# Shaping a minibinder against an Acinetobacter LprI-like domain

The surface covered by this 77-residue minibinder had two neighboring parts: a patch of nonpolar side chains bordered by acidic ones, and a mostly polar loop with an exposed isoleucine. Both belonged to the target, the lysozyme inhibitor LprI-like N-terminal domain-containing protein from Acinetobacter.

Target sequence: MKKLLLLLCCTFSLGAYADVDCELKSKTPSDVATCFQKQSLNEVTQKYNQLLSKTKKEMPSDKFAATSLVNSQKSWLKYRDSYCETYSTYHQEINNHANCIVDLNNKRALQLQNDIDSF

Starting binder: SYLDRKRATIRWLLRQGGLESARLLRRDAVAHFEKYSGERAKANAEFHESTSDEDLLALMEEALTNPEVLKGLFGVQ

The predicted pose of the binder on its target:
Amino acid sequence: MKKLLLLLCCTFSLGAYADVDCELKSKTPSDVATCFQKQSLNEVTQKYNQLLSKTKKEMPSDKFAATSLVNSQKSWLKYRDSYCETYSTYHQEINNHANCIVDLNNKRALQLQNDIDSF
Amino acid sequence: SYLDRKRATIRWLLRQGGLESARLLRRDAVAHFEKYSGERAKANAEFHESTSDEDLLALMEEALTNPEVLKGLFGVQ
């Protein structure tokens, strides 16, 4: 029983399980790339929502703090989409656009986590 | 990582089985590179078109452990 529970924890805690899920659930090669885009966007969205919630809780009377975060996220999404279109003209490898989106989402999630940690 | 995502795509393709795995990769690669007009994109499309199904399948299997082969299949410079 302890060994079985430990094995289940190890298999679920292996960081690659989400990546394996994209491999197994996809119907086409492009679905694999789209799955990774969705996962990375979900992480950005989670960190953004955490930071926004923390901002509202810790700074409830500071309308600029919450409003500026909302506006900065909107601006960042526009930048991400525009840059990855430009990136795709210069970097012509297979899945170039999708990988650009994932890489920027991952960097943004780290940036948002650092802000969360600043409290 | 960037390379891990490319390996995931190769594993998905290999799971389709046999020479069909290579044909799917070729089809997708040629369609991708034909969107570009530069010499490097043309060379990448020609590589996929001129490589036999068997040779392409062998490269796909090697790419799982050889990052330079993996990069070559995707046209990474």

The binder's first helix lay across the patch, which included the target's Glu23, Pro29, Val32 and Phe36. Its second helix, the loop after it and its C-terminal end met the target's loop around Gln92, Glu93 and Ile94. All structures and outcomes here were computed, and none was measured. Each variant was made from the running best, initially the starting binder, and compared with it.

## The C-terminal helix and the target's loop

The first variant had asparagine in place of Phe74, a binder residue that rested against the target's Ile94 and shared a backbone hydrogen bond with it. Predicted binding was weaker. Asn74 kept the hydrogen bond but lost the side-chain packing, suggesting that a small polar group was a poor cover for isoleucine.

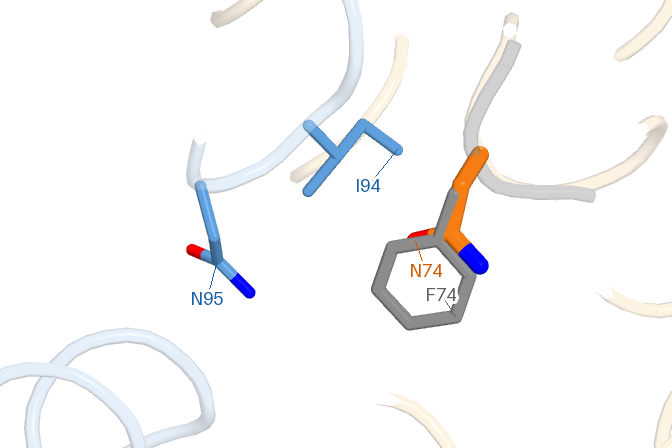
Asparagine in place of Phe74 near the target's Ile94 and Asn95, with the old side chain gray, the new one orange and target residues blue. Here and below, any dashes link polar atoms that lie close in one sampled model; a bond that most other predictions lack is treated as absent in the text.

Next came serine in place of Leu73, which only grazed the target's Ile94. This substitution was computed to be unfavorable. Ser73 had no lasting contact with the target, and the binder's Phe74 lost its packing and hydrogen bond with Ile94. The leucine may have served mainly to hold its neighbor in position.

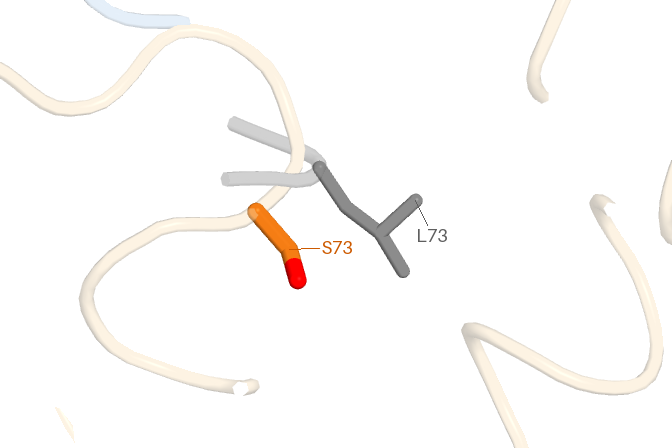
Serine in place of Leu73, with no target residue near enough to be drawn.

## Helices 1 and 2 across the site

One variant combined asparagine in place of Ala8, which nestled against the target's Glu23 and Phe36, with tyrosine in place of Phe33, which leaned on the target's Ile94. It was expected to be a much weaker binder. Tyr33 still met Ile94, but Asn8 made no stable contact, and the binder's Arg11 lost its salt bridge to Glu23. A disturbed first helix was a plausible cause, although the substitutions were not separated.

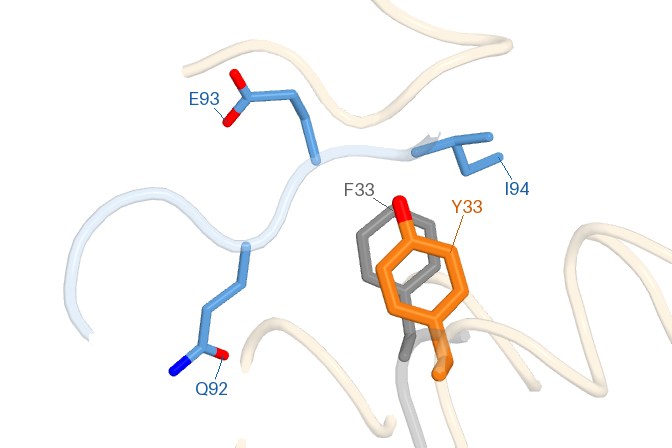
Tyrosine in place of Phe33 beside the target's Gln92, Glu93 and Ile94.

The binder's Leu13 touched the target's Pro29. With tyrosine in place of Leu13, predicted binding was improved, and this variant became the running best. Tyr13 also lay against Pro29, and aromatic rings often stack well on proline, which may explain the gain. Elsewhere, the binder's Tyr36 picked up contact with the target's Thr89, while Ala8 lost touch with Glu23.

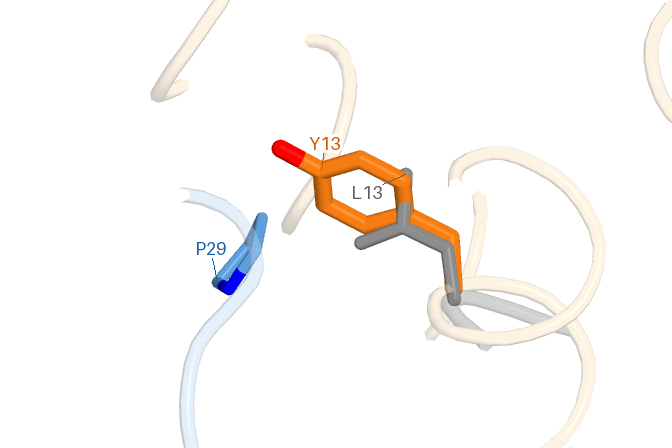
Tyrosine in place of Leu13 next to the target's Pro29.

Valine in place of Ala8, now touching the target's Asp19 and Phe36, was paired with leucine in place of His32. The histidine hydrogen-bonded to the backbone of the target's Gln92 and Glu93 and lay against Glu93 and Ile94. The pair was predicted to be very harmful. Val8 added contact with Glu23, and Leu32 kept the packing without the hydrogen bonds. The binder's Arg15 also lost its salt bridge to Glu23. These missing polar interactions probably mattered, but neither substitution could be blamed individually.

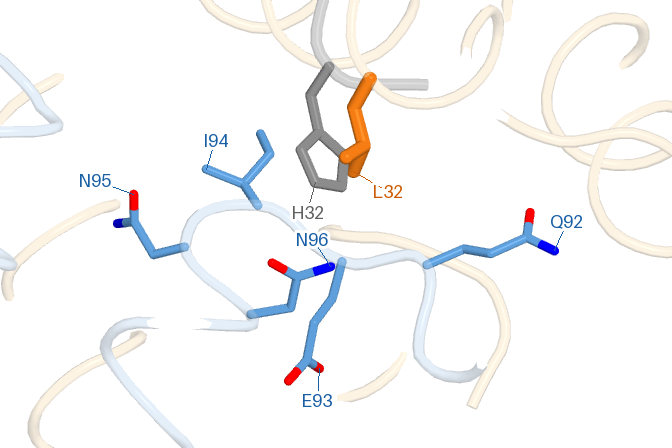
Leucine in place of His32 alongside the target's Gln92 through Asn96.

Another variant placed glutamine in place of Arg15, which lay against the target's Glu23 and formed a salt bridge with it. Predicted binding was much weaker. Gln15 merely brushed the target's Glu23 and Leu24. Being shorter and neutral, it presumably could not match arginine's reach or its attraction to this acidic edge.

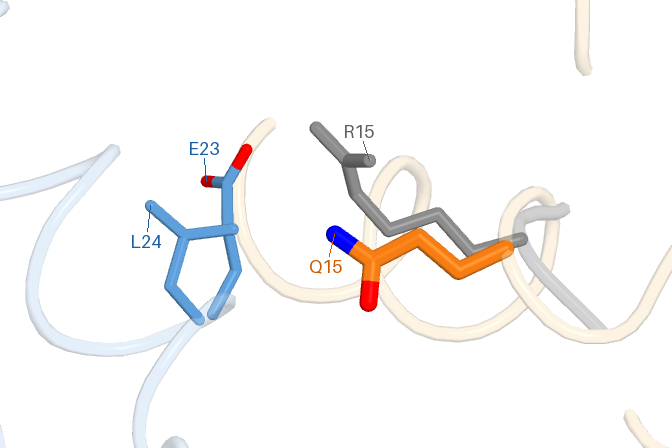
Glutamine in place of Arg15 near the target's Glu23 and Leu24.

Lysine in place of Arg5 came together with glycine in place of Ala8. On the target, the arginine touched Phe36 and Val102, hydrogen-bonded to Asn99 and formed a salt bridge with Asp103, while the alanine touched Asp19 and Phe36. The combination was computed to be strongly unfavorable. Lys5 kept Phe36 but paired with Asp19, abandoning the other partners, and Gly8 only skimmed Glu23. Lysine preserved the charge without arginine's broad hydrogen-bonding group, though the glycine could also have caused the decline.

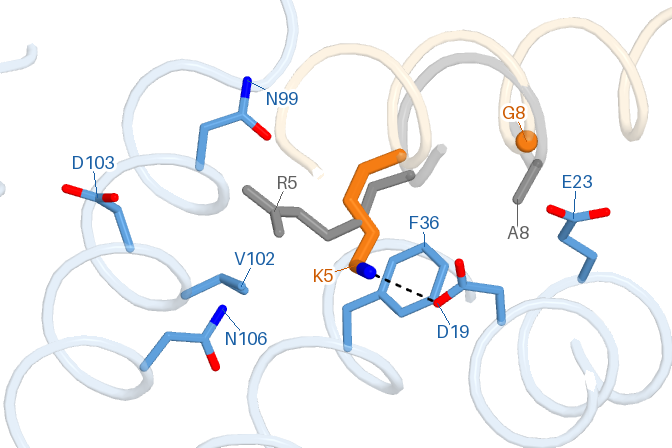
Lysine in place of Arg5 and glycine in place of Ala8, with target residues including Asp19, Glu23, Phe36 and Asp103.

In the second helix, phenylalanine was tried in place of Ala29, which had only slight contact with the target's Ile94. The variant was expected to be a weaker binder. Phe29 did settle against Ile94, while the binder's Phe33 gained contact with Gln92 and its Tyr36 lost Thr89. These contacts gave no clear explanation for the result.

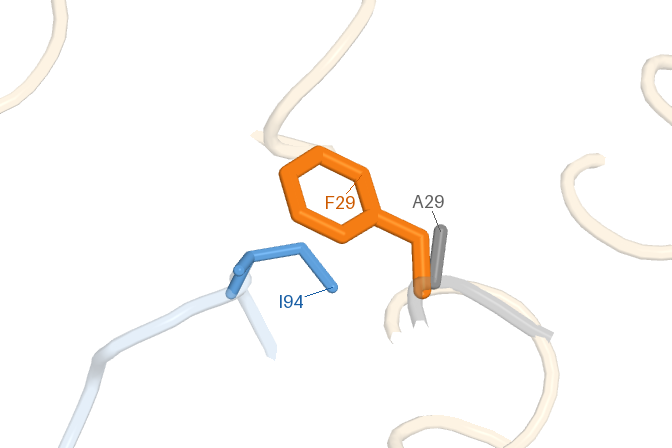
Phenylalanine in place of Ala29 beside the target's Ile94.

## Around the target's Glu23 and Gln92

The next variant had leucine in place of Trp12 and serine in place of Gly38. The tryptophan covered the target's Ser26 through Pro29 and Val32, hydrogen-bonding to the Ser26 backbone, whereas the glycine had no regular partner. Predicted binding was stronger, and both substitutions joined Tyr13 in the running best.

Leu12 lost the hydrogen bond but covered the same stretch plus Glu23, and Ser38 hydrogen-bonded to the target's Gln92. The binder's Ala8 regained Glu23, and Arg15 traded its salt bridge for a hydrogen bond to the Glu23 backbone. A snugger fit at position 12, the serine's new bond or both could have been responsible.

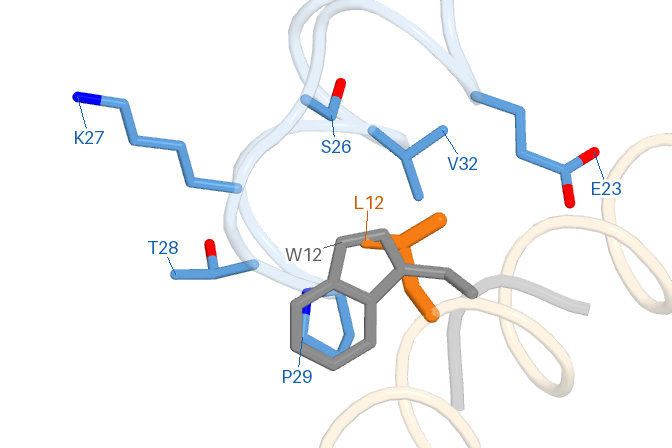
Leucine in place of Trp12 against the target's Glu23, Ser26 through Pro29, and Val32.

Tyrosine then went in place of Arg11, which rested on the target's Glu23 and formed a salt bridge with it. Predicted binding was sharply reduced. The variant could not be placed reliably on the target, so its contacts were unknown. Removing the positive partner of Glu23 was a likely cause.

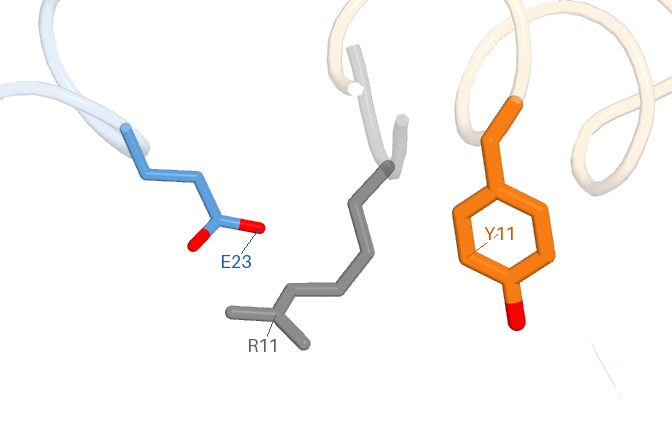
Tyrosine in place of Arg11 near the target's Glu23, with the variant overlaid on the earlier design's pose.

Glutamate in place of Ala8, which touched the target's Glu23 and Phe36, was combined with methionine in place of Leu12, which spanned Glu23, Ser26 through Pro29, and Val32. This was expected to be a far weaker binder. Glu8 kept the packing and was modelled with a hydrogen bond to the Glu23 backbone, but brought its negative charge close to that of Glu23. Met12 lost the target's Lys27. Repulsion seemed the likelier problem, though the methionine may have contributed.

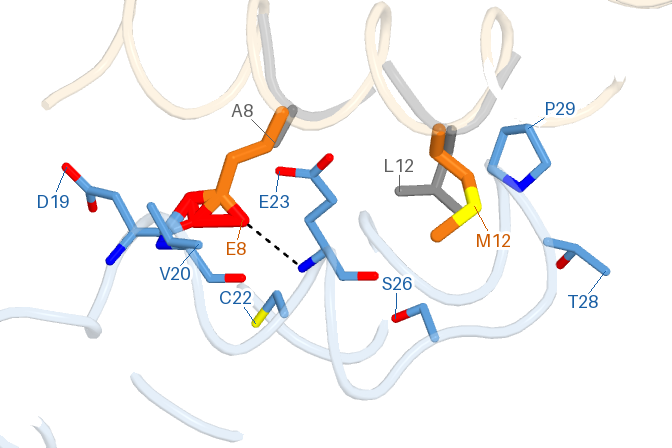
Glutamate in place of Ala8 and methionine in place of Leu12, with target residues including Asp19, Glu23, Ser26 and Pro29.

## The binder's loop and the helices before it

The binder's Tyr36 lay against the target's Gln92 and hydrogen-bonded to Asn96 and the Ser88 backbone. Asparagine in place of Tyr36 was tried with glutamine in place of Leu73, which lightly touched the target's Ile94. Together they were predicted to be very harmful. No dependable binding arrangement emerged, and the loss of either large side chain might have been the reason.

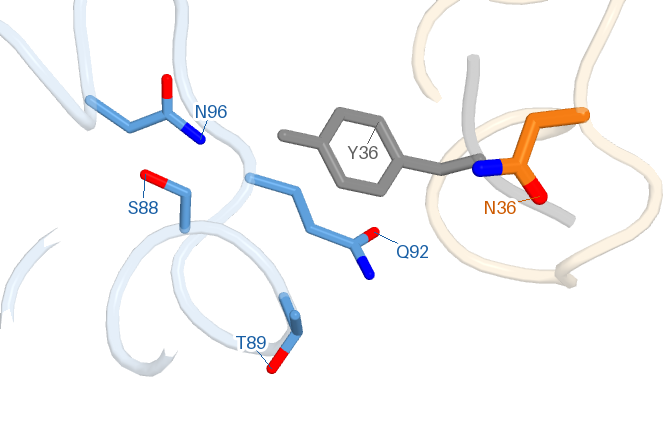
Asparagine in place of Tyr36 near the target's Ser88, Thr89, Gln92 and Asn96, with the variant overlaid on the earlier design's pose.

Arginine in place of Tyr36 altered the same contacts with the target's Ser88, Gln92 and Asn96, this time alone. It was computed to be highly unfavorable. Arg36 still reached Ser88 and Gln92 but missed Asn96. The binder's Arg5 and Ser38 also lost their hydrogen bonds to Asn99 and Gln92, respectively, suggesting that the rigid tyrosine helped organize the surrounding interface.

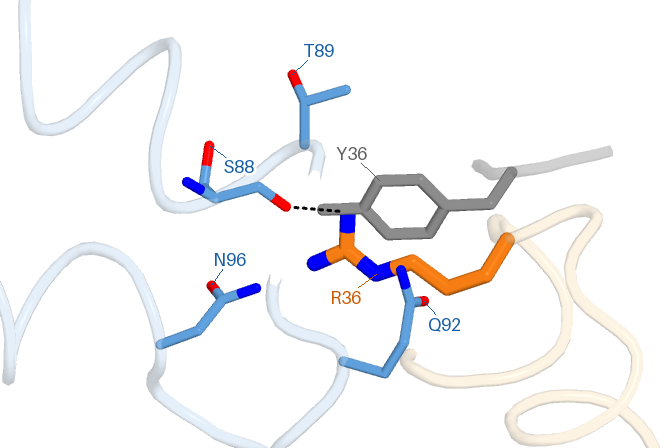
Arginine in place of Tyr36 among the target's Ser88, Thr89, Gln92 and Asn96.

Glycine in place of Ala8 was also tested alone, removing the methyl group that touched the target's Glu23 and Phe36. Predicted binding fell steeply. Gly8 hardly reached Glu23 and no longer met Phe36, and the binder's Leu12 lost Glu23 too. The methyl probably filled a small space, and glycine's flexibility may also have loosened the helix.

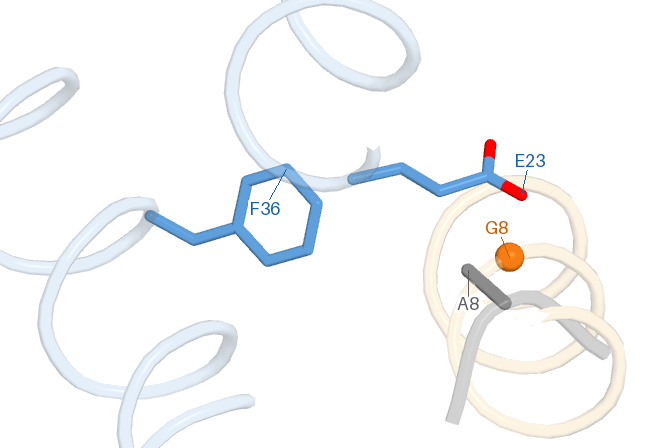
Glycine in place of Ala8 facing the target's Glu23 and Phe36.

Alanine in place of Leu12, which covered target residues from Glu23 to Val32, was paired with arginine in place of Tyr36, the partner of the target's Ser88, Gln92 and Asn96. Predicted binding was far weaker. Ala12 retained only Pro29, and Arg36 only Gln92. Alanine looked too short for this surface, but the arginine alone had already produced a large decline, so alanine's share was uncertain.

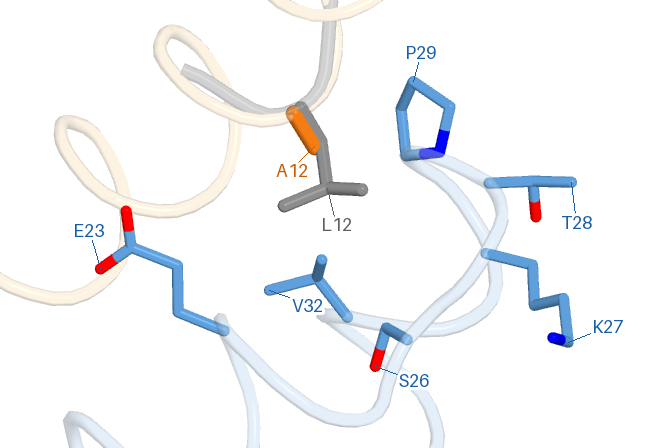
Alanine in place of Leu12 opposite the target's Glu23, Ser26 through Pro29, and Val32.

With glutamate in place of Tyr36, again changing the residue that linked the target's Ser88, Gln92 and Asn96, the design was expected to be a much weaker binder. Glu36 touched Gln92 but made no hydrogen bonds to the target. A carboxylate normally cannot donate one to a backbone carbonyl, and glutamate also lacked the ring's reach.

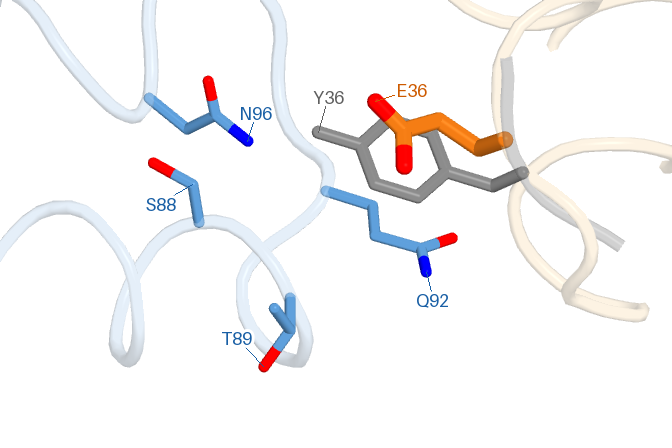
Glutamate in place of Tyr36 near the target's Ser88, Thr89, Gln92 and Asn96.

Leucine in place of Tyr36 put a nonpolar side chain where the tyrosine had met the target's Gln92 and bonded to Ser88 and Asn96. The substitution was predicted to be severely harmful, and the binder's position on the target became uncertain. Taken with the other replacements, this suggested that the site needed both a ring and a well-placed polar tip.

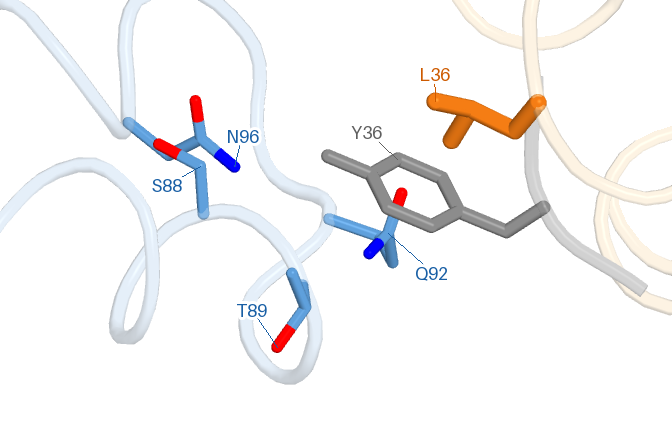
Leucine in place of Tyr36 near the target's Ser88, Thr89, Gln92 and Asn96, shown in close-up.

Valine was tried in place of His32, which hydrogen-bonded to the backbone of the target's Gln92 and Glu93 and rested against Glu93 and Ile94. Predicted binding was greatly reduced. Val32 of the binder touched only Ile94, which the binder's Ala29 now also met. As with leucine here, the hydrogen bonds disappeared, supporting the inference that this loop needed a polar partner for its backbone.

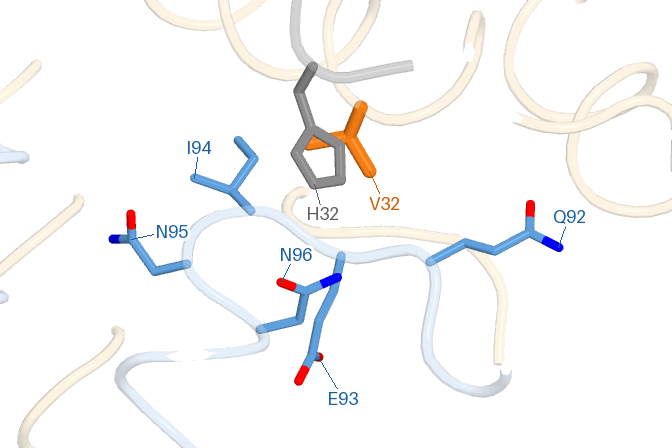
Valine in place of His32 alongside the target's Gln92 through Asn96.

## The whole interface

The best design overall carried leucine in place of Trp12, tyrosine in place of Leu13 and serine in place of Gly38. It was expected to be a much stronger binder than the starting design, and its interface was predicted with confidence.

Final binder: SYLDRKRATIRLYLRQGGLESARLLRRDAVAHFEKYSSERAKANAEFHESTSDEDLLALMEEALTNPEVLKGLFGVQ

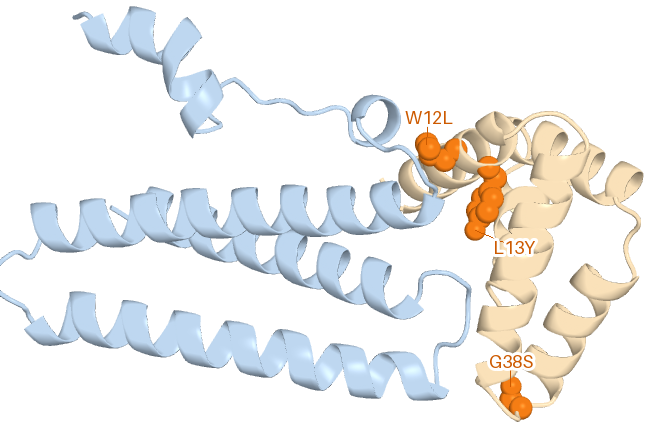
The final complex, with the target pale blue, the binder pale orange and the side chains that differ from the start as orange spheres.

Along the binder's first helix, the predictions favored arginines at positions 11 and 15 beside the target's Glu23, and alanine at position 8 between Glu23 and Phe36. They favored tyrosine at position 13 against the target's Pro29. Arg5, reaching the target's Asn99 and Asp103, and Leu12, covering the stretch around Pro29, also belonged to the preferred arrangement, though neither position was varied alone.

At the target's loop, the predictions favored the binder's His32 for bonding to the backbone and Tyr36 for linking Ser88 with Asn96. Phe74, apparently supported by Leu73, supplied nonpolar cover for the target's Ile94. Ser38 added a hydrogen bond to Gln92, although its benefit was not separated from that of Leu12.

The predictions argued against removing positive charge near the target's Glu23 and, less certainly, against adding negative charge there. They also disfavored glycine at binder position 8, a bulky ring at 29, aliphatic side chains at 32, small polar ones at 73 or 74, and every tested replacement of Tyr36.